# Side-chain swaps in an antibody Fv against a Herbiconiux PadR family transcriptional regulator

Target, the PadR family regulator: MEPLQRVTPPTVDVLALLLESAGPAFGLDIMKRSGRPSGTVYPILERLERQGWITSEWEEHTDTQLRRRRLYTFTPEGAAAARALLAAHPRP

Starting Fv, numbered sequentially along each chain: VH: EVQLQQSGAELVKPGASVKLSCTASGFTGTLNHIHWVKQRPEQGLEWIGRINLRSGLTKYDPKFQGKATITADTSSNAAYLQLSSLTSEDTAVYFCARGVFYLEYWGQGTLVTVSS VL: DIVLTQSPASLAVSLGQRATISCRASESLILEDLNVLHWYQQKPGQPPKLLIYRASDLASGIPTRFSGSGSRTDFTLTINPVEADDVATYYCQQSVNSTWAFGGGTKLEIK

Predicted structure:
Amino acid sequence: MEPLQRVTPPTVDVLALLLESAGPAFGLDIMKRSGRPSGTVYPILERLERQGWITSEWEEHTDTQLRRRRLYTFTPEGAAAARALLAAHPRP
Amino acid sequence: EVQLQQSGAELVKPGASVKLSCTASGFTGTLNHIHWVKQRPEQGLEWIGRINLRSGLTKYDPKFQGKATITADTSSNAAYLQLSSLTSEDTAVYFCARGVFYLEYWGQGTLVTVSS
Amino acid sequence: DIVLTQSPASLAVSLGQRATISCRASESLILEDLNVLHWYQQKPGQPPKLLIYRASDLASGIPTRFSGSGSRTDFTLTINPVEADDVATYYCQQSVNSTWAFGGGTKLEIK
Repeated sequence: MEPLQRVTPPTVDVLALLLESAGPAFGLDIMKRSGRPSGTVYPILERLERQGWITSEWEEHTDTQLRRRRLYTFTPEGAAAARALLAAHPRP
Repeated sequence: EVQLQQSGAELVKPGASVKLSCTASGFTGTLNHIHWVKQRPEQGLEWIGRINLRSGLTKYDPKFQGKATITADTSSNAAYLQLSSLTSEDTAVYFCARGVFYLEYWGQGTLVTVSS
Repeated sequence: DIVLTQSPASLAVSLGQRATISCRASESLILEDLNVLHWYQQKPGQPPKLLIYRASDLASGIPTRFSGSGSRTDFTLTINPVEADDVATYYCQQSVNSTWAFGGGTKLEIK
């Protein structure tokens, strides 16, 4: 896992929402709950996954649906790092 | 720098199997998704499937179900593509590539030649 | 399966002119408000190289003469101006669901 070089308010919001989830989270839910657009949220999620903070999979279905939601979960090391980061950058 | 190193060229007989490797270097973290892509001589690109190296979960294009098996070894940051029951249609270059939504890093490709 | 249809299959463009390559999808490529359609360049004997991701975002190290546009089902790669180094085959690729697909490719030549 690679540390974040810059910590921005949108990144803090995404990490906080991922931690608040009791399990995997959908990107659409993160966008809605953060109030931030997909053009902000998705690059953050992509960077977090690239750097080993989170991992993602397609939502499992029994049907042959063409469009599916993407589920994001913390890696163990990512969750620990996110908790430490949020302690240093609290949300209101 | 992220690099994907693939195993060397293979010359194999029809009916045999082959296992290709793709090893990543230049990471400090866990690989996410490794994809395999087939390209027959003078043809386009065909997505075979992918593996999440962290979970081991795989997904395949239906055309490669039963033909291709993707596995991984997280301790060595490696992914493998096994091709079974080889025919002349399997003669191609096989690329590995890394990415979650798009393929940022590509291996150099491995030529598999199936000939009698 | 989602089918990606590229047109033309090949084109020849004079140096300094504009090249336009089309990719059409059999269904919408919107994933959670993003167009997940990507463009790659492949020169002979080389692996593909990412050019454009999410329809219009330029990949690192790619010259600004490459640009992408479009949404939902209709997408365009534009090269302006075309240079000799651009002789290659160009592919679109979708990642809107768990089963990915490439377009058939468009070969660009200099006339």

All structures and binding effects described here are computed, not measured.

## Trial 1: heavy-chain E104G

Heavy-chain Glu104, in CDR-H3, forms a salt bridge with target Arg50. Its swap to glycine is strongly disfavored by the calculation and is dropped. The complex can no longer be modelled reliably, perhaps because the arginine loses its acidic partner.

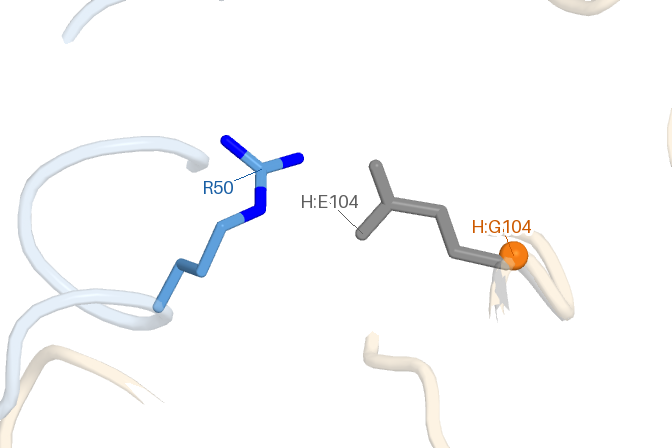
Heavy-chain E104G laid onto the earlier pose near target Arg50, with the old side chain gray, the new one orange and target residues blue. Throughout, dashed lines are the polar contacts of just the one model drawn; only those that persist from model to model count as bonds in the text.

## Trial 2: light-chain R54S

Light-chain Arg54, in CDR-L2, pairs with Glu46 on a target helix. Serine here is expected to reduce affinity, so arginine stays. The variant's placement is uncertain, but a short, neutral side chain is unlikely to replace that salt bridge.

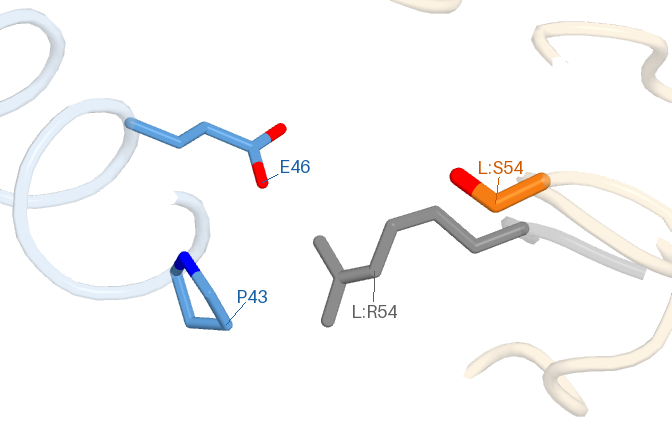
Light-chain R54S with target Pro43 and Glu46.

## Trial 3: heavy-chain T28P/Y102L and light-chain S95R

Heavy-chain Thr28 (CDR-H1) shares a backbone hydrogen bond with target Met1, and heavy-chain Tyr102 (CDR-H3) rests against and hydrogen-bonds to target Glu46. Light-chain Ser95 (CDR-L3) grazes target Trp58. The combination is far inferior by the score and is discarded. No dependable pose emerges. Proline lacks a backbone NH, leucine lacks a hydroxyl and arginine adds bulk, but their effects cannot be separated.

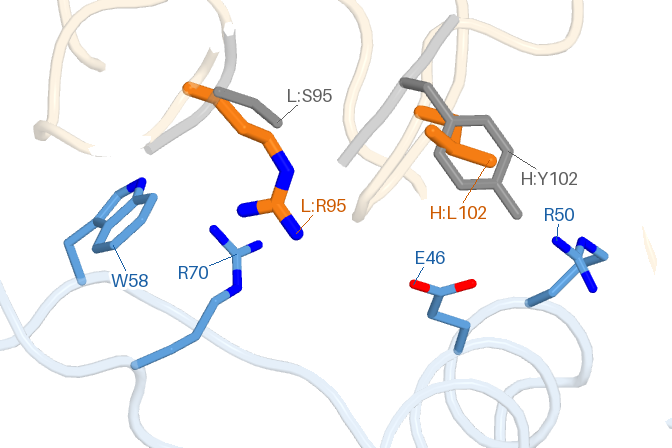
Light-chain S95R and heavy-chain Y102L laid onto the earlier pose, with target Glu46, Arg50, Trp58 and Arg70.

## Trial 4: heavy-chain E104Y

Tyrosine replaces heavy-chain Glu104, the salt-bridge partner of target Arg50. The swap is predicted to be very harmful, and glutamate remains. The binding geometry is again unresolved. Since both a tiny and a large neutral residue fare badly, the negative charge probably matters.

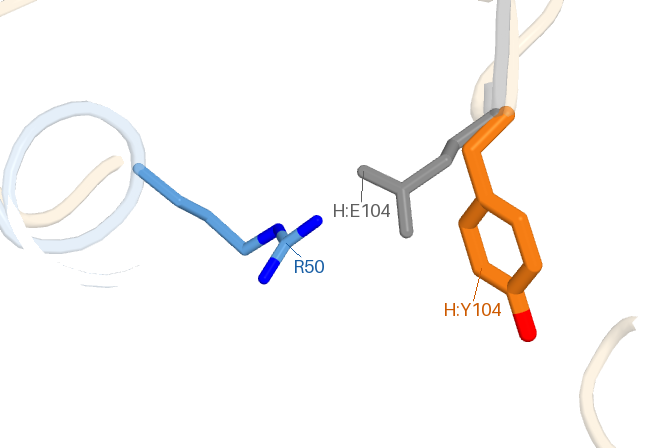
Heavy-chain E104Y laid onto the earlier pose beside target Arg50.

## Trial 5: light-chain W100L

Light-chain Trp100, in CDR-L3, has no consistent contact with the target. Leucine is favored by the calculation, and this variant becomes the best design so far.

Leucine makes no steady contact either. Elsewhere, heavy-chain Phe101 gains contact with target Trp58, while heavy-chain Thr28 and light-chain Glu32 add hydrogen bonds to target Met1 and Ser38, respectively. Heavy-chain Arg50 loses its salt bridge to target Glu57. The benefit seems indirect, possibly because a smaller side chain lets nearby loops settle differently.

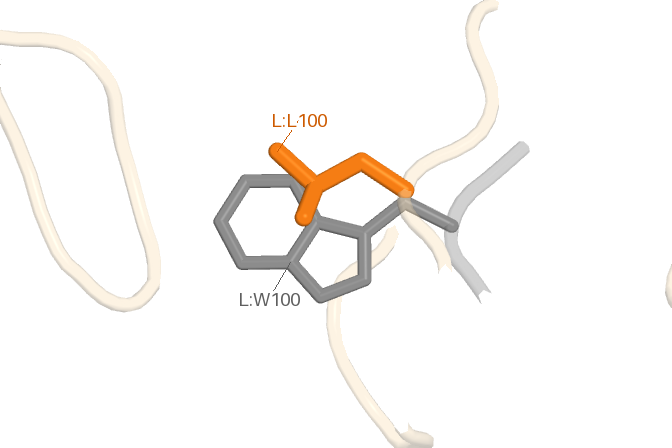
Light-chain W100L, with no target residue close enough to be drawn.

## Trial 6: light-chain L31E

Light-chain Leu31, in CDR-L1, lies against Trp58 on a target strand. Glutamate is expected to reduce affinity sharply and is not kept. The model yields no trustworthy arrangement; a carboxylate is probably a poor substitute for a hydrophobic side chain against the indole ring.

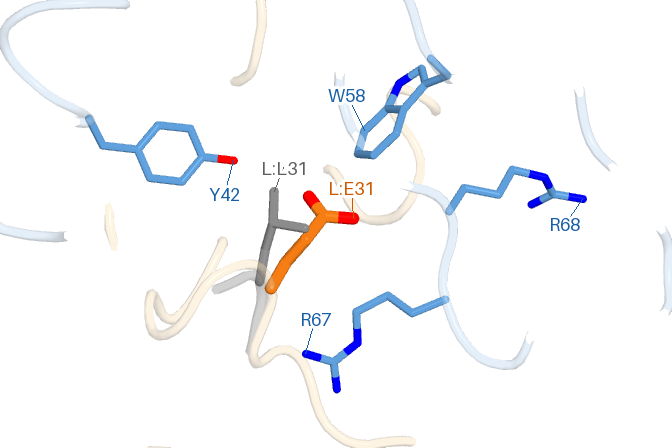
Light-chain L31E laid onto the earlier pose, with target Tyr42, Trp58, Arg67 and Arg68.

## Trial 7: heavy-chain F27L

Heavy-chain Phe27, in CDR-H1, only brushes target Glu2. Leucine is predicted to be harmless but no better, so phenylalanine stays. The faint contact persists, although heavy-chain Thr28 loses its hydrogen bonds to target Met1. Those bonds appear to contribute little.

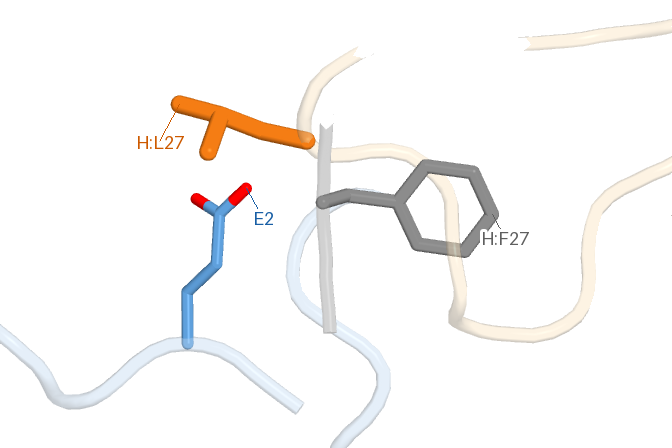
Heavy-chain F27L near target Glu2.

## Trial 8: heavy-chain N32Y/R54K/F101E

Heavy-chain Asn32 (CDR-H1) hydrogen-bonds to target Thr55 and the backbone of Glu49 and Ile54. Heavy-chain Arg54 (CDR-H2) touches target Thr75 and pairs with Glu77, while heavy-chain Phe101 (CDR-H3) nestles among target Tyr42, Glu46, Trp58 and Arg70.

The calculation strongly disfavors the set, which is abandoned. The pose becomes uncertain. Crowding by tyrosine, altered salt-bridge geometry and a new acid beside target Glu46 are all plausible causes, and none is isolated.

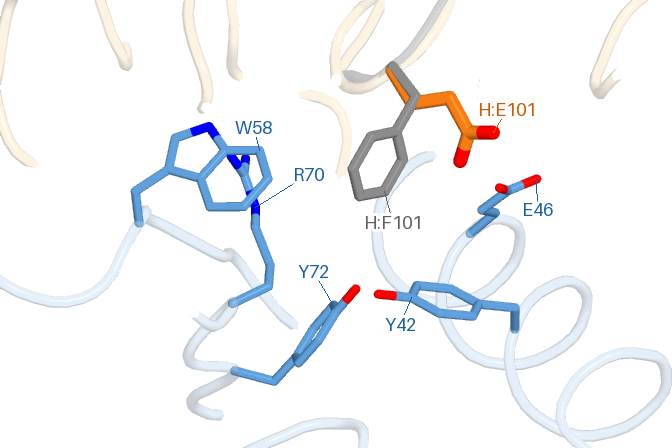
Heavy-chain F101E laid onto the earlier pose, with target Tyr42, Glu46, Trp58, Arg70 and Tyr72.

## Trial 9: heavy-chain L57T and light-chain S28D/V96I

Heavy-chain Leu57 (CDR-H2) leans on target Glu57. Light-chain Ser28 (CDR-L1) and Val96 (CDR-L3) lightly touch target Arg67 and Trp58, respectively. The variant is inferior by the score and is set aside.

The new threonine keeps the Glu57 contact, the aspartate makes a backbone hydrogen bond with target Arg67, and the isoleucine rests against that arginine. Light-chain Glu32 loses its bond to target Ser38. These contacts do not clearly explain the decline.

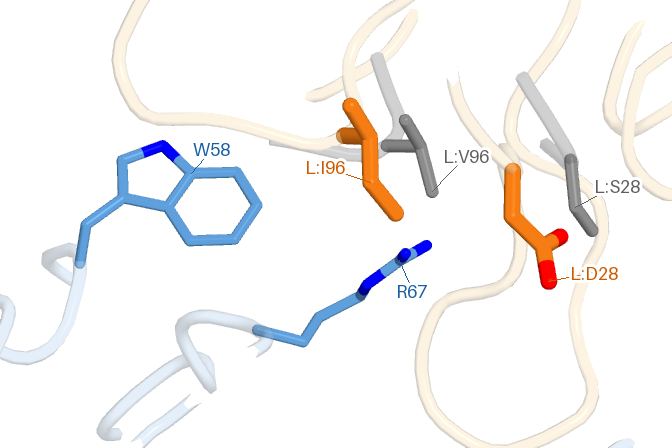
Light-chain S28D/V96I with target Trp58 and Arg67.

## Trial 10: light-chain N97L

Light-chain Asn97, in CDR-L3, makes a backbone hydrogen bond with target Trp58. Leucine is predicted to be very harmful and is rejected. No reliable complex results. Leucine has the same backbone groups, so the cause may be an altered loop shape or a preference for polar side chains.

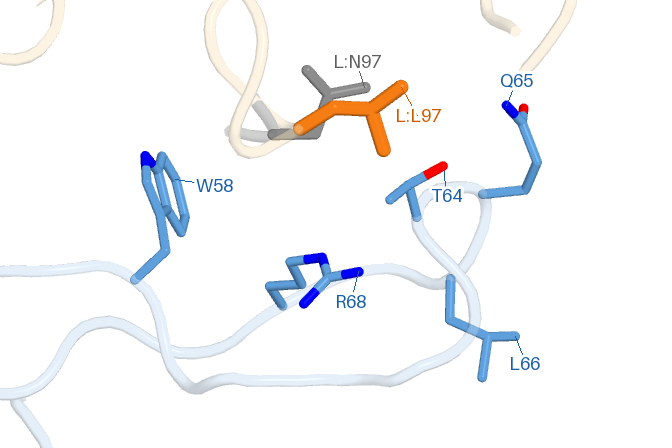
Light-chain N97L with target Trp58, Thr64, Gln65, Leu66 and Arg68.

## Trial 11: heavy-chain R50K and light-chain L31M/D33N

Heavy-chain Arg50 (CDR-H2) sits near the like-charged target Arg70. In CDR-L1, light-chain Leu31 contacts target Trp58, and light-chain Asp33 skims target Ser38. Together the swaps are expected to reduce affinity greatly, and none is retained. Each is chemically conservative, and without a credible pose or single-swap variants the loss remains unexplained.

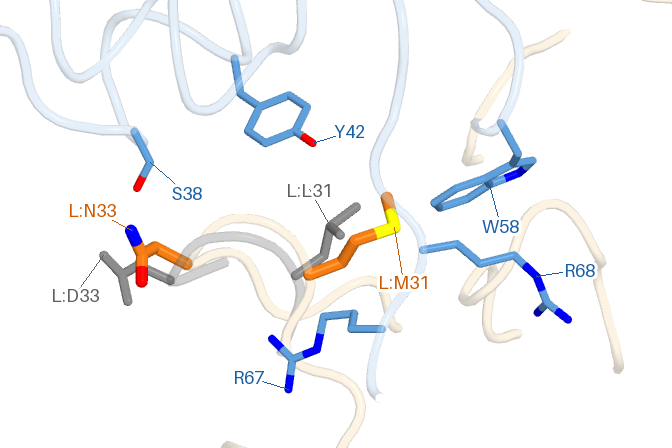
Light-chain L31M/D33N laid onto the earlier pose, with target Ser38, Tyr42, Trp58, Arg67 and Arg68.

## Trial 12: heavy-chain S55M/L57V/V100T

In CDR-H2, heavy-chain Ser55 just reaches target Glu57, and heavy-chain Leu57 rests on it. Heavy-chain Val100 (CDR-H3) lies against target Glu49. This set is superior by the score, and all three swaps join the best design so far.

The methionine spans target Thr55 and Glu57, the valine preserves the Glu57 contact, and the threonine grazes target Glu49, Ser56 and Arg70. Heavy-chain Arg50 regains its salt bridge to target Glu57, and heavy-chain Asn52 trades a hydrogen bond with that glutamate for one with the target Ser56 backbone. Bonds to target Met1 and Ser38 are lost. Fuller coverage of the strand may account for the gain, though no single swap can be credited.

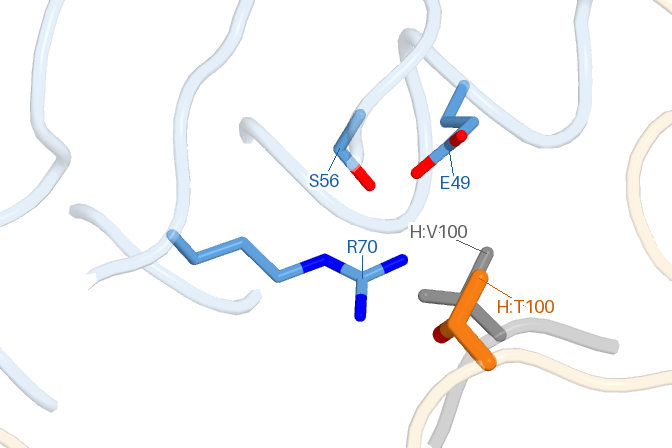
Heavy-chain V100T with target Glu49, Ser56 and Arg70.

## Trial 13: heavy-chain N32K

Heavy-chain Asn32 now hydrogen-bonds to the backbone of target Glu49. Lysine is strongly disfavored by the calculation, so asparagine stays. The Fv cannot be placed with confidence. Despite nearby target acids, this site probably needs a compact amide, which would also fit the poor showing of the set containing N32Y.

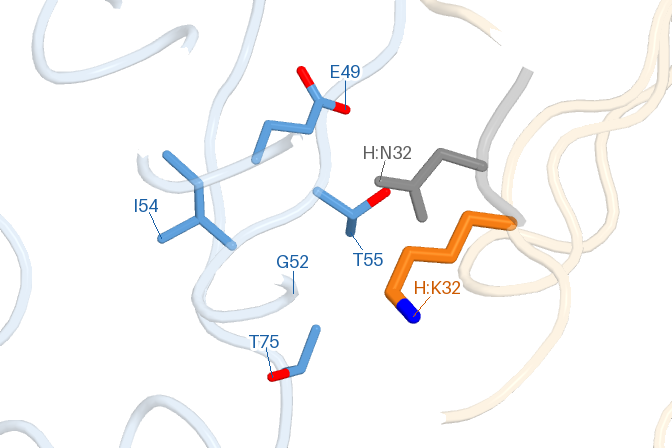
Heavy-chain N32K with target Glu49, Gly52, Ile54, Thr55 and Thr75.

## Trial 14: light-chain V36R

Light-chain Val36, in CDR-L1, makes no lasting target contact. Arginine is expected to enhance affinity and is carried forward in the best design so far.

It forms a salt bridge with target Glu46, alongside light-chain Arg54. Heavy-chain Asn32, Thr100 and Phe101 gain contacts with target Thr55, Glu49 and Glu46, respectively. Heavy-chain Phe101 leaves target Trp58, heavy-chain Tyr102 loses its bond to target Glu46, and light-chain Glu32 leaves target Leu28. The likely advantage is a positive side chain long enough to reach an acid that valine cannot.

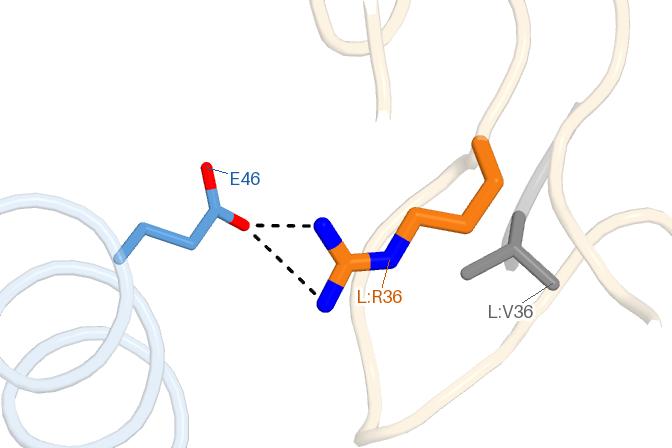
Light-chain V36R with target Glu46.

## Trial 15: light-chain N97R

Light-chain Asn97 now has only slight contact with target Trp58. Arginine is about equal by the score and is not adopted. It approaches the like-charged target Arg67, while heavy-chain Thr28 regains its backbone bond to target Met1. The position may tolerate polar residues better than leucine, although N97L was tested in an earlier design.

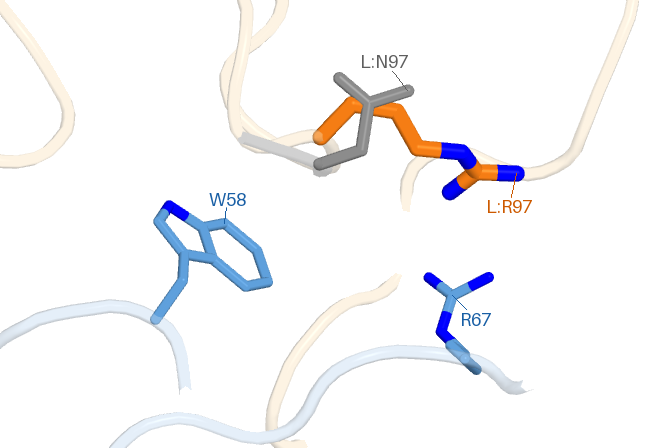
Light-chain N97R with target Trp58 and Arg67.

## Trial 16: heavy-chain G29T

Heavy-chain Gly29, in CDR-H1, makes glancing contact with target Met1. Threonine is predicted to be neutral, so glycine remains. The threonine touches Met1 and hydrogen-bonds to its backbone, and heavy-chain Thr28 also bonds there, but light-chain Ile30 loses its backbone bond to target Arg67. These changes may cancel, or the target's N-terminus may simply offer little.

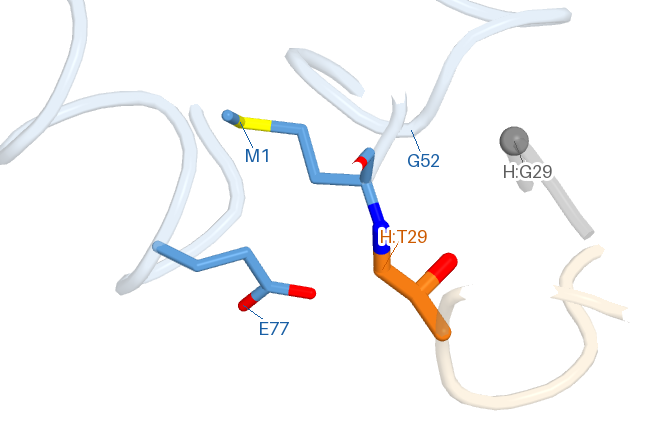
Heavy-chain G29T, with the old binder laid onto the new pose, near target Met1, Gly52 and Glu77.

## Trial 17: light-chain E32M

Light-chain Glu32, in CDR-L1, fits against target Tyr42, Arg70 and Tyr72 and hydrogen-bonds to Tyr72. Methionine is predicted to be very harmful and is not kept. Only the Tyr42 contact survives, and heavy-chain Arg50 comes close to target Arg70. The carboxylate probably both accepts the tyrosine's hydrogen bond and offsets nearby positive charge, and methionine suits neither role.

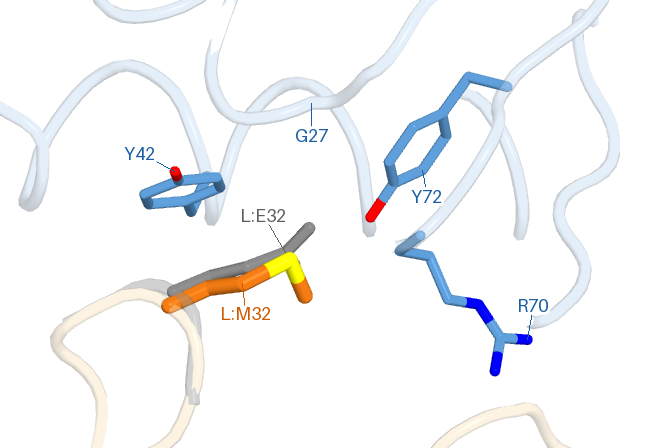
Light-chain E32M with target Gly27, Tyr42, Arg70 and Tyr72.

## Final design

The overall best design comes from trial 14 and carries heavy-chain S55M/L57V/V100T and light-chain V36R/W100L. It is far superior to the start by the score, and its interface is modelled with confidence.

Final sequence: VH: EVQLQQSGAELVKPGASVKLSCTASGFTGTLNHIHWVKQRPEQGLEWIGRINLRMGVTKYDPKFQGKATITADTSSNAAYLQLSSLTSEDTAVYFCARGTFYLEYWGQGTLVTVSS VL: DIVLTQSPASLAVSLGQRATISCRASESLILEDLNRLHWYQQKPGQPPKLLIYRASDLASGIPTRFSGSGSRTDFTLTINPVEADDVATYYCQQSVNSTLAFGGGTKLEIK

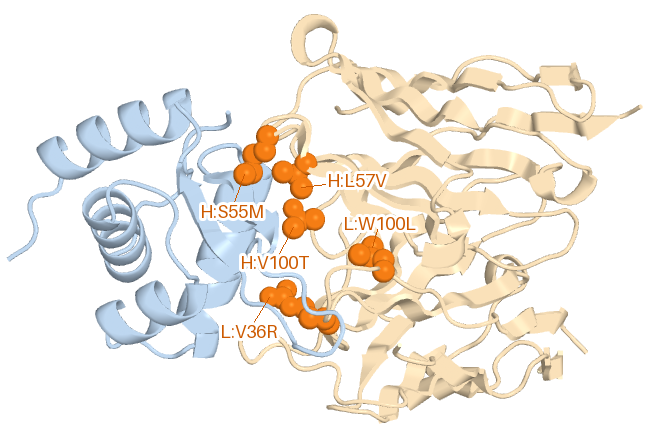
The whole final complex, with the target pale blue, the binder pale orange and side chains that differ from the start as orange spheres.

## What the target wants from a binder

The predictions favor complementary charges on the target's helices: arginines at light-chain 36 and 54 for target Glu46, and glutamate at light-chain 32 among target Tyr42, Arg70 and Tyr72. They also favor heavy-chain Glu104, although its initial salt bridge to target Arg50 is not among the final contacts.

Along the target strand from Thr55 to Trp58, the favored design combines hydrogen bonds from heavy-chain Asn32, His33 and Asn52 with nonpolar contact from heavy-chain Met55 and Val57 and light-chain Leu31. Heavy-chain Arg50 and Arg54 pair with target Glu57 and Glu77, and heavy-chain Phe101 covers target Glu46 and Arg70, though these three were changed only in combinations. Away from direct contact, leucine is preferred to tryptophan at light-chain 100.

The calculations argue against removing the charges at heavy-chain 104 or light-chain 32 and 54. They also disfavor an acid at light-chain 31, lysine at heavy-chain 32 and leucine at light-chain 97. Extra contacts with target Met1 bring no clear predicted benefit.